# Nanobody variants against a Pseudonocardiaceae ester cyclase

The target was an ester cyclase from Pseudonocardiaceae: MTGTAHYKRLVLELCRAFNDGKISRIDDYLTPDFADLGVSAGPDWFKSSIQALRRSFKDARWDVLGLVAEGTTIVVRLRFSGVHVGDHLGVAPTRCSVSVEQVHIYEGRDGRLATHYCVRDDLELLDQLGVRPDTTMVGETKPMRKKKVAAAAL

The starting nanobody, numbered sequentially along its chain, was: QVQLQESGGGLVQPGSSLRLSCAASGFTFSSTEMHWVRQAPGKGPEWVSSISSTGRHTNYATSVKGRFSISRDNPSKTLYLQMNSLRPEDSAVYYCAAFPFELSGSSIRSNYYRGQGTQVTVSS

A model of the two together, with the target as the first chain:
Amino acid sequence: MTGTAHYKRLVLELCRAFNDGKISRIDDYLTPDFADLGVSAGPDWFKSSIQALRRSFKDARWDVLGLVAEGTTIVVRLRFSGVHVGDHLGVAPTRCSVSVEQVHIYEGRDGRLATHYCVRDDLELLDQLGVRPDTTMVGETKPMRKKKVAAAAL
Amino acid sequence: QVQLQESGGGLVQPGSSLRLSCAASGFTFSSTEMHWVRQAPGKGPEWVSSISSTGRHTNYATSVKGRFSISRDNPSKTLYLQMNSLRPEDSAVYYCAAFPFELSGSSIRSNYYRGQGTQVTVSS
């Protein structure tokens, strides 16, 4: 049973594991050579990234908004939400609530998930935290700045 | 341009310690989570450790937990890996790696970068 329905189920189980905090049990869903964002560094790196997000965002959730599946390719649209209570992208805790969309792409192989790629709306996330990124240049380091309070006119 | 340069590797006996360094430039180091990844001959890359942008949070692969310690110095844009109680299975090329933010026009991008690596060989 290594068809599309199997891999779809694995992706949904991953999302449940993210939400339940059962990150250590994800190993059974991933290949030993699991590649994230083109880097084949194994499952522990992927798990570390999720643990970091759960540490920085209280009540972190990844809610499935939609899923498209073809062959061994699973594309899931998620809403990531939580309360900003730890360091994230160089921003100290703000206690702001965030809600942003993400798109995740998984490829299955040999009954497990073998690759992950994602697009996260980090600019929107930083906007919701009340900061904006500065330009990064060679030899330059700048802190994130607070976004101006004025919103679009009514 | 993003640049990462590892150093501090060498040939040592089992039980020895080594400290790796990684000099970073071309991105906002203090806003960037940093990682160590290693690759032994004939094997895929293995994640070793990560450290948050401020250094307050660290994480380790189970194979190195308790023996390795990651740290950073943001003013000098330097990442470190202290490796204690080295074993033959720790022999690998060690890379520092990051996904720094880059602004291109009106968008933010995050691409993978790693250095050239530094060789660690643990042999009796």
């Amino acid at each position: 049973m290594t068809g599309t329905a199997h891999y779809k189920r694995l992706v949904l189980e991953l999302c449940r594991a993210f939400n339940d905090g059962k990150i250590s049990r994800i190993d059974d869903y991933l290949t030993p050579d699991f590649a994230d964002l083109g880097v084949s560094a194994g499952p522990d790196w992927f798990k570390s990234s999720i643990q970091a997000l759960r540490r920085s965002f209280k009540d972190a959730r990844w809610d499935v908004l939609g899923l498209v599946a073809e062959g061994t390719t699973i594309v899931v649209r998620l809403r990531f939400s939580g309360v900003h209570v730890g360091d994230h992208l160089g921003v100290a805790p703000t206690r702001c609530s965030v809600s942003v969309e993400q798109v995740h792409i998984y490829e299955g192989r040999d009954g497990r998930l073998a690759t992950h790629y994602c697009v996260r709306d980090d600019l929107e996330l930083l906007d919701q935290l009340g900061v904006r990124p500065d330009t990064t240049m060679v030899g330059e380091t700048k802190p994130m700045r607070k976004k101006k309070v004025a919103a679009a006119a009514l | 341009q993003v640049q990462l340069q590892e150093s501090g590797g060498g040939l040592v006996q089992p039980g020895s310690s080594l400290r790796l360094s990684c000099a970073a430039s071309g991105f906002t180091f203090s806003s960037t989570e940093m990682h160590w990844v290693r690759q032994a001959p004939g094997k895929g890359p293995e994640w070793v450790s990560s450290i948050s942008s401020t250094g307050r949070h660290t994480n380790y692969a189970t194979s190195v937990k308790g023996r390795f310690s990651i740290s950073r110095d943001n003013p000098s844009k330097t990442l470190y890996l202290q490796m204690n109680s080295l074993r033959p299975e720790d022999s690998a090329v060690y890379y520092c790696a990051a996904f720094p933010f880059e602004l291109s026009g009106s968008s933010i991008r995050s691409n993978y970068y790693r250095g050239q690596g530094t060789q660690v060989t643990v042999s009796s």

All structures and outcomes were predicted computationally, and none was verified by experiment.

## The CDR loops around target Leu89 and residues 123–139

The first mutant, p.Ser50Thr/p.Leu103Asn, left predicted binding essentially unchanged. In the binder's CDR2, Thr50 only grazed target Trp45 and Ser48, as serine had. In CDR3, Leu103 had brushed target Pro133 and Asp134, whereas Asn103 rested against Thr135 in a shifted pose. The starting design remained the reference, the best design so far against which each mutant was compared.

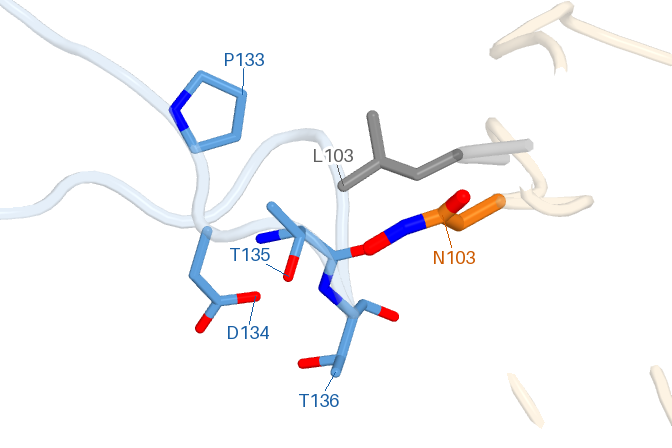
The p.Leu103Asn edit near target residues Pro133 to Thr136, with the old side chain gray, the new one orange and the target's residues blue. Only one of the repeated predictions is pictured each time, with dashes for its possible hydrogen bonds; the description keeps to bonds found in a majority of the models.

With p.Phe101Gly, predicted affinity fell. The CDR3 phenylalanine had lain against target Leu89 and Asp122, but glycine scarcely reached Leu89. The binder moved, gaining hydrogen bonds from its Thr62 to target Asp44 while losing the hydrogen bond from its His35 to Trp45 and its packing against Ser40 and Asp87. A side chain at position 101 probably helped to seat the whole binder.

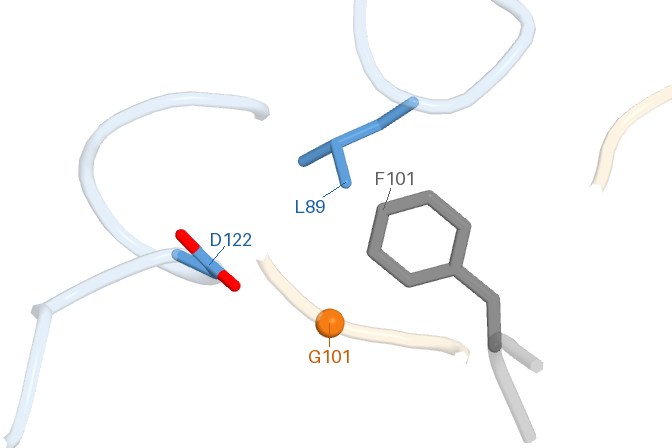
The p.Phe101Gly edit beside target Leu89 and Asp122, with the old binder laid onto the new pose.

The p.Ser106Arg edit made no appreciable difference to predicted binding and was not kept. Ser106 in CDR3 had only skimmed target Leu123, and arginine found no lasting partner in the altered pose, suggesting that this position contributed little.

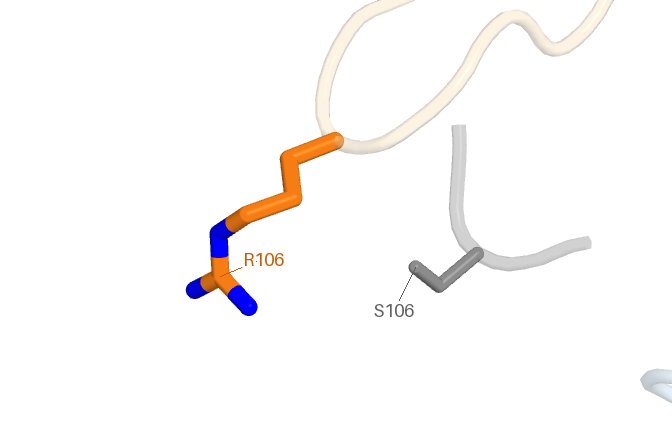
The p.Ser106Arg edit, with the old binder laid onto the new pose and no target residue near enough to draw.

In CDR1, p.Gly26Trp reduced predicted binding. Glycine had made a glancing contact with target Gly139, and the mutant could not be placed reliably on the target. The large indole may have crowded the loop, but there were no dependable contacts to confirm this.

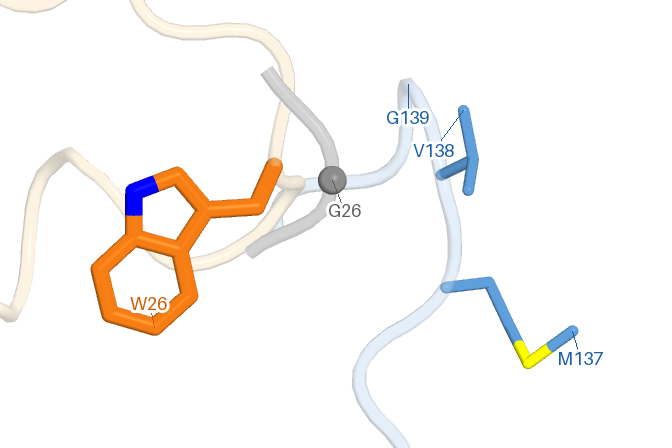
The p.Gly26Trp mutant laid onto the earlier design's pose, near target Met137, Val138 and Gly139.

Predicted affinity rose with p.Phe101Leu, which became the reference. Leucine kept the packing against target Leu89 and gave up that against Asp122, and in the adjusted pose its backbone formed a hydrogen bond with the backbone of target Gly139. Read alongside the glycine mutant, this suggested that the site needed a hydrophobic side chain but accommodated a branched one better than a ring.

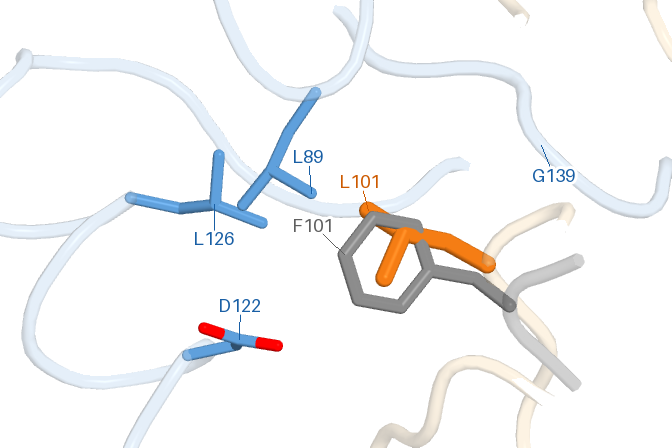
The p.Phe101Leu edit among target Leu89, Asp122, Leu126 and Gly139.

## Contacts with the target's Trp45 helix and Val138 loop

For p.Ser53Arg/p.Tyr112Trp, predicted affinity was far lower. Ser53 in CDR2 had hardly touched target Asp87, while Tyr112 in CDR3 had nestled against target Val39 and Trp45. No reliable arrangement of the complex emerged for the mutant. Either larger side chain could have been difficult to fit, and their effects could not be separated.

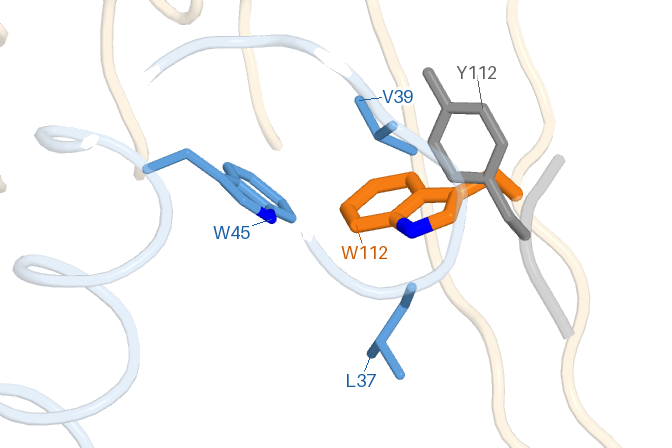
The p.Tyr112Trp edit beside target Leu37, Val39 and Trp45.

Shortening an acidic CDR3 residue through p.Glu102Asp reduced predicted binding. Glutamate had leaned on target Val138, whereas aspartate held no stable contact. Because the charge was preserved, the loss probably reflected the missing methylene group and the shorter reach toward valine.

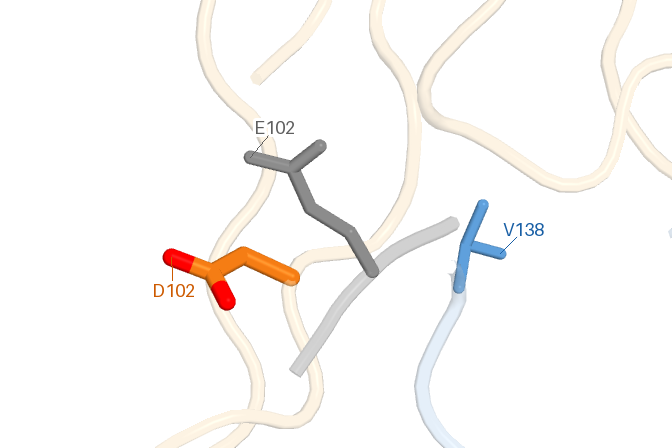
The p.Glu102Asp edit next to target Val138.

The CDR2 mutant p.Asn59Leu had lower predicted affinity than the reference. Asparagine had formed hydrogen bonds with Ser48 and Gln51 on the target helix. Leucine could only rest against Ser48, and binder Phe99 also lost its packing with target Leu37. This polar face of the helix appeared to prefer a partner capable of hydrogen bonding.

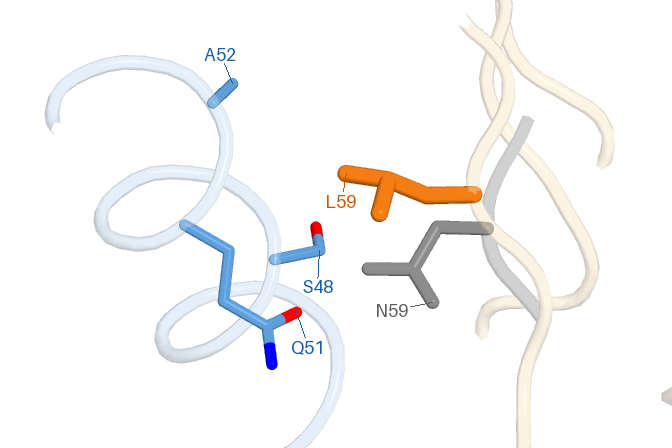
The p.Asn59Leu edit facing target Ser48, Gln51 and Ala52.

Predicted binding was also reduced by the charge reversal p.Glu102Arg. Arginine did not maintain glutamate's contact with target Val138 or establish another. In addition, the backbone hydrogen bond from binder Trp47 to target Ala41 disappeared, as did the packing of binder Leu101 against target Leu89. Length alone therefore seemed insufficient, and glutamate's combination of reach and charge may have mattered.

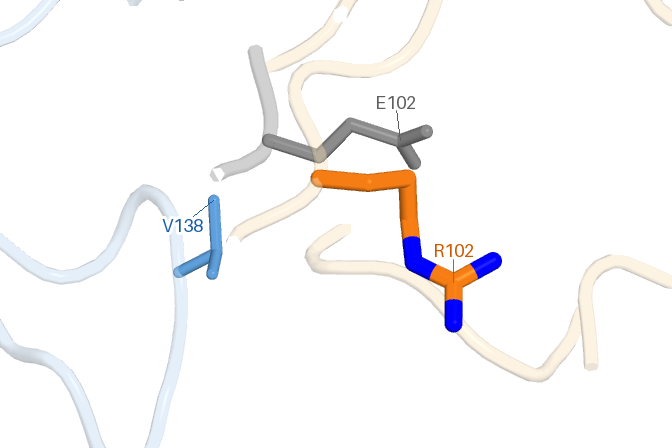
The p.Glu102Arg edit next to target Val138.

## The CDR3 and CDR1 surfaces

When p.Ile108Arg was introduced, predicted affinity fell. The CDR3 isoleucine had fitted against target Asp122, Leu123 and Pro133, but after the pose changed, arginine retained only Pro133. It formed no salt bridge with Asp122, and this largely nonpolar patch seemed better served by an aliphatic side chain.

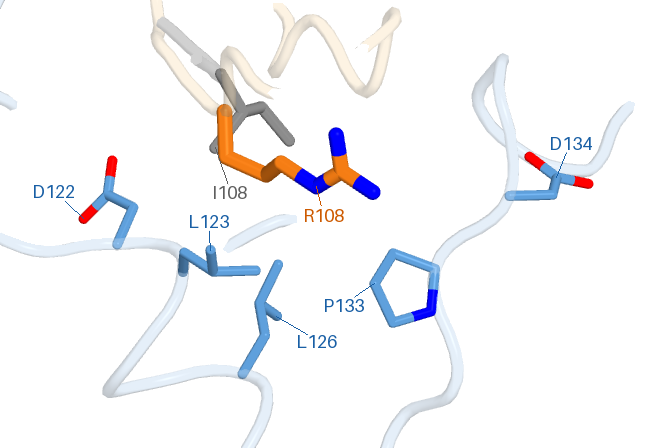
The p.Ile108Arg edit near target Asp122, Leu123, Leu126 and Pro133.

A large reduction in predicted binding followed p.Glu33Leu in CDR1. Glutamate had made no persistent contact with the target, while leucine met target Ala150 in a displaced pose. These contacts did not explain the size of the loss, although an indirect role for Glu33 in supporting the binder's loops was possible.

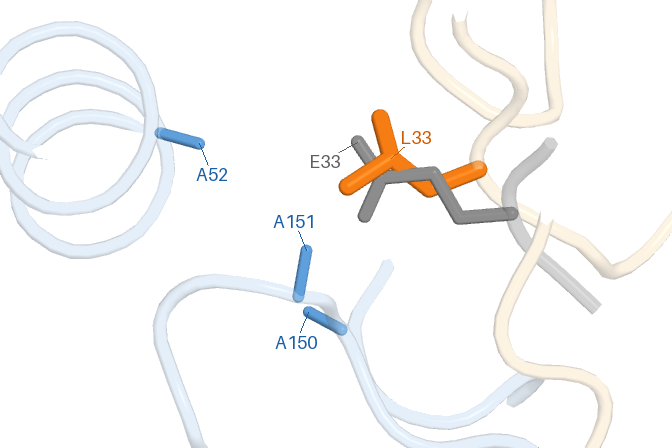
The p.Glu33Leu edit with target Ala52, Ala150 and Ala151.

Predicted affinity fell steeply with p.Tyr112Asn. The tyrosine ring had covered target Val39 and Trp45, and without it the binder's position became uncertain. A small polar amide presumably could not replace that broad surface. Unlike the earlier double mutant, this one isolated position 112 as sensitive in its own right.

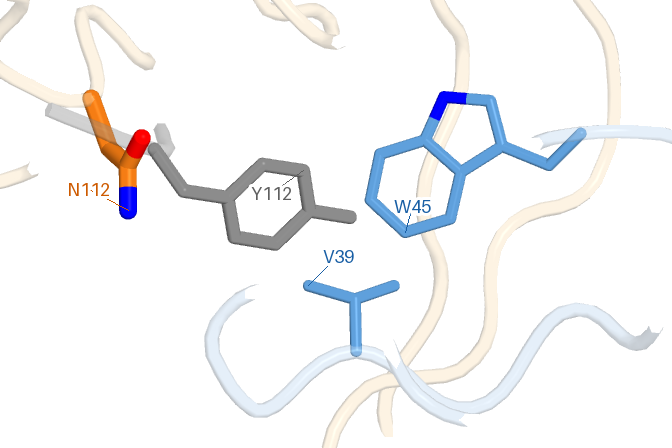
The p.Tyr112Asn edit beside target Val39 and Trp45.

The paired edits p.Thr28Ser/p.Glu102Ile lowered predicted affinity. Thr28 in CDR1 had hydrogen-bonded to the target backbone at Val138 and Glu140 and had lain against Gly139 and Glu140. In the new pose, Ser28 sat against target Met137 instead, and Ile102 merely grazed that methionine, without glutamate's contact with Val138. The hold on this target loop appeared to have loosened, though neither edit could be blamed alone.

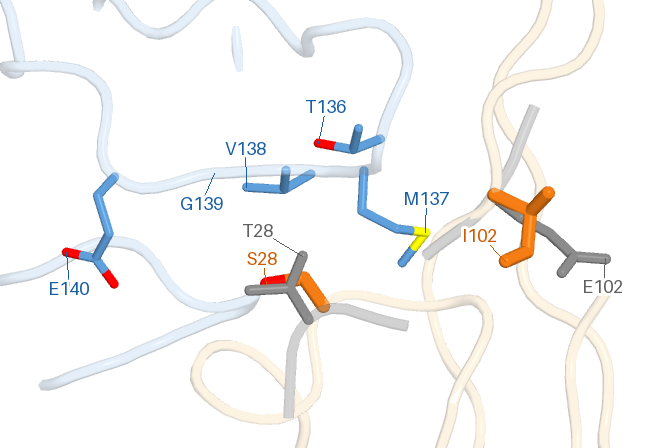
The p.Thr28Ser/p.Glu102Ile edits along target residues Thr136 to Glu140.

## The patch around target Asp122

With p.Ser110Arg, predicted binding was improved, and the edit joined Leu101 in the reference. The CDR3 serine had been in marginal contact with target Arg120. Arginine reached further, lying against target Leu89 and forming a salt bridge with Asp122, while binder Thr28 gained a hydrogen bond to target Glu140. These gains apparently outweighed the cost of placing a positive charge close to Arg120.

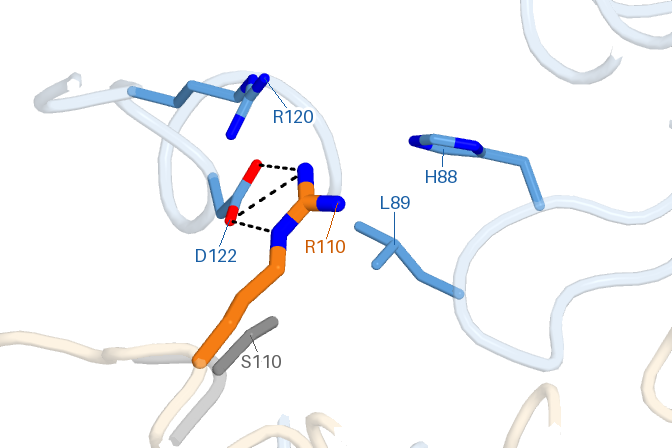
The p.Ser110Arg edit among target His88, Leu89, Arg120 and Asp122.

The CDR3 mutant p.Pro100Val/p.Ile108Leu showed higher predicted affinity, and both edits were carried into the reference. Pro100 had pressed against target Val138, whereas valine only brushed Val138 and Gly139. Leu108 preserved isoleucine's contacts with target Asp122, Leu123 and Pro133 and added Leu126, although binder Leu103 lost its packing against target Thr135. Fuller coverage of the nonpolar patch was a plausible cause, but so was the backbone freedom gained by replacing proline, and neither edit was tested alone.

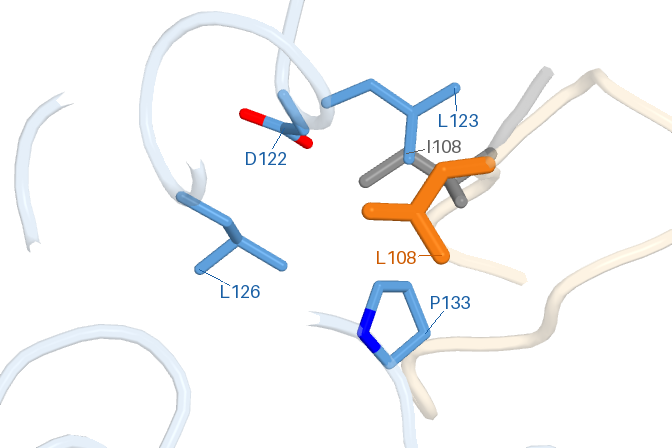
The p.Ile108Leu edit among target Asp122, Leu123, Leu126 and Pro133.

## Contacts at target Leu37 and Asp87

Adding a hydroxyl group in CDR3 through p.Phe99Tyr reduced predicted binding. Both rings lay against target Leu37 and Trp45, so the contacts offered no explanation. The polar group may have been poorly accommodated between nonpolar neighbours.

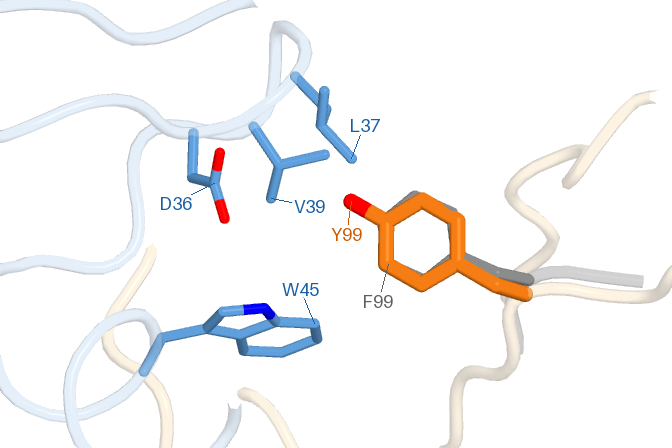
The p.Phe99Tyr edit near target Asp36, Leu37, Val39 and Trp45.

After p.Thr54Lys in CDR2, predicted affinity was about the same, and the reference was retained. Threonine's hydrogen bond to target Asp87 gave way to a faint contact, with no salt bridge despite the opposite charges. Binder Trp47 also lost its backbone hydrogen bond to target Ala41, so neither bond appeared essential in this setting.

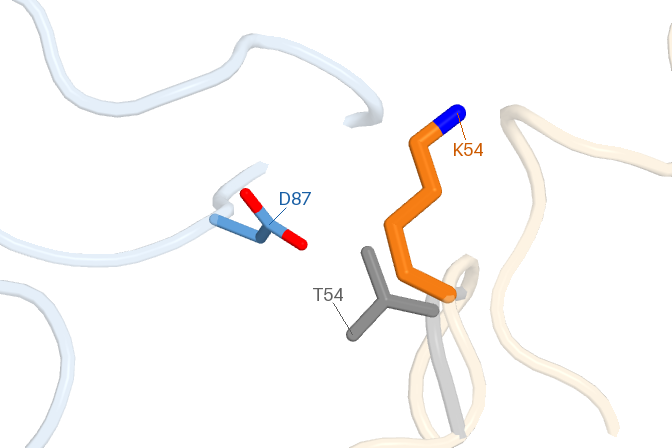
The p.Thr54Lys edit beside target Asp87.

## The interface as a whole

The best design carried p.Pro100Val/p.Phe101Leu/p.Ile108Leu/p.Ser110Arg, all in CDR3. Its predicted affinity was far higher than that of the starting nanobody, and its interface was modelled with confidence.

Its sequence was: QVQLQESGGGLVQPGSSLRLSCAASGFTFSSTEMHWVRQAPGKGPEWVSSISSTGRHTNYATSVKGRFSISRDNPSKTLYLQMNSLRPEDSAVYYCAAFVLELSGSSLRRNYYRGQGTQVTVSS

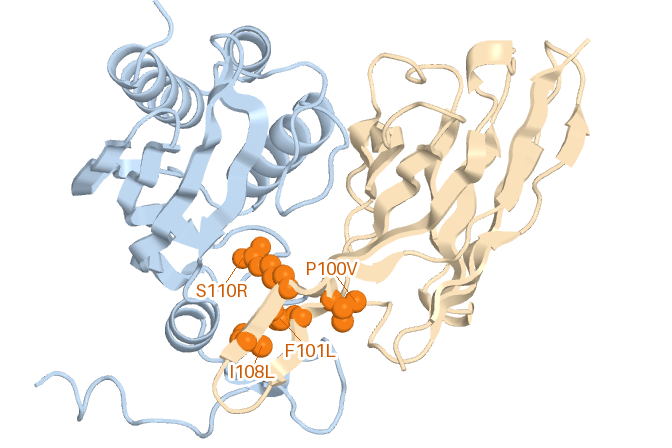
The whole final complex, with the target pale blue, the binder pale orange and side chains that differ from the start shown as orange spheres.

The predictions favored a binder that surrounded target Trp45 with aromatic and nonpolar surface, supplied by Phe99 and Tyr112 together with the untested His35, Val37 and Trp47. Further along that helix, they preferred a hydrogen-bonding side chain at binder position 59. Around target Leu89, Asp122 and the neighbouring leucines, they favored leucine at binder position 101, a long positive side chain at 110 and an aliphatic residue at 108, with Leu108 and Val100 the best pair tried. The target's Val138 to Glu140 loop was held by backbone hydrogen bonds from binder Thr28 and Leu101 and by packing from Glu102.

The predictions disfavored removing the side chain at binder position 101, introducing arginine at 108, adding a hydroxyl at 99, placing a bulky residue at 26 or replacing Glu102. The largest predicted losses argued for preserving Tyr112 and Glu33, even though the latter had no steady partner on the target. The edits tried at positions 50, 54, 103 and 106 were tolerated but brought no predicted benefit.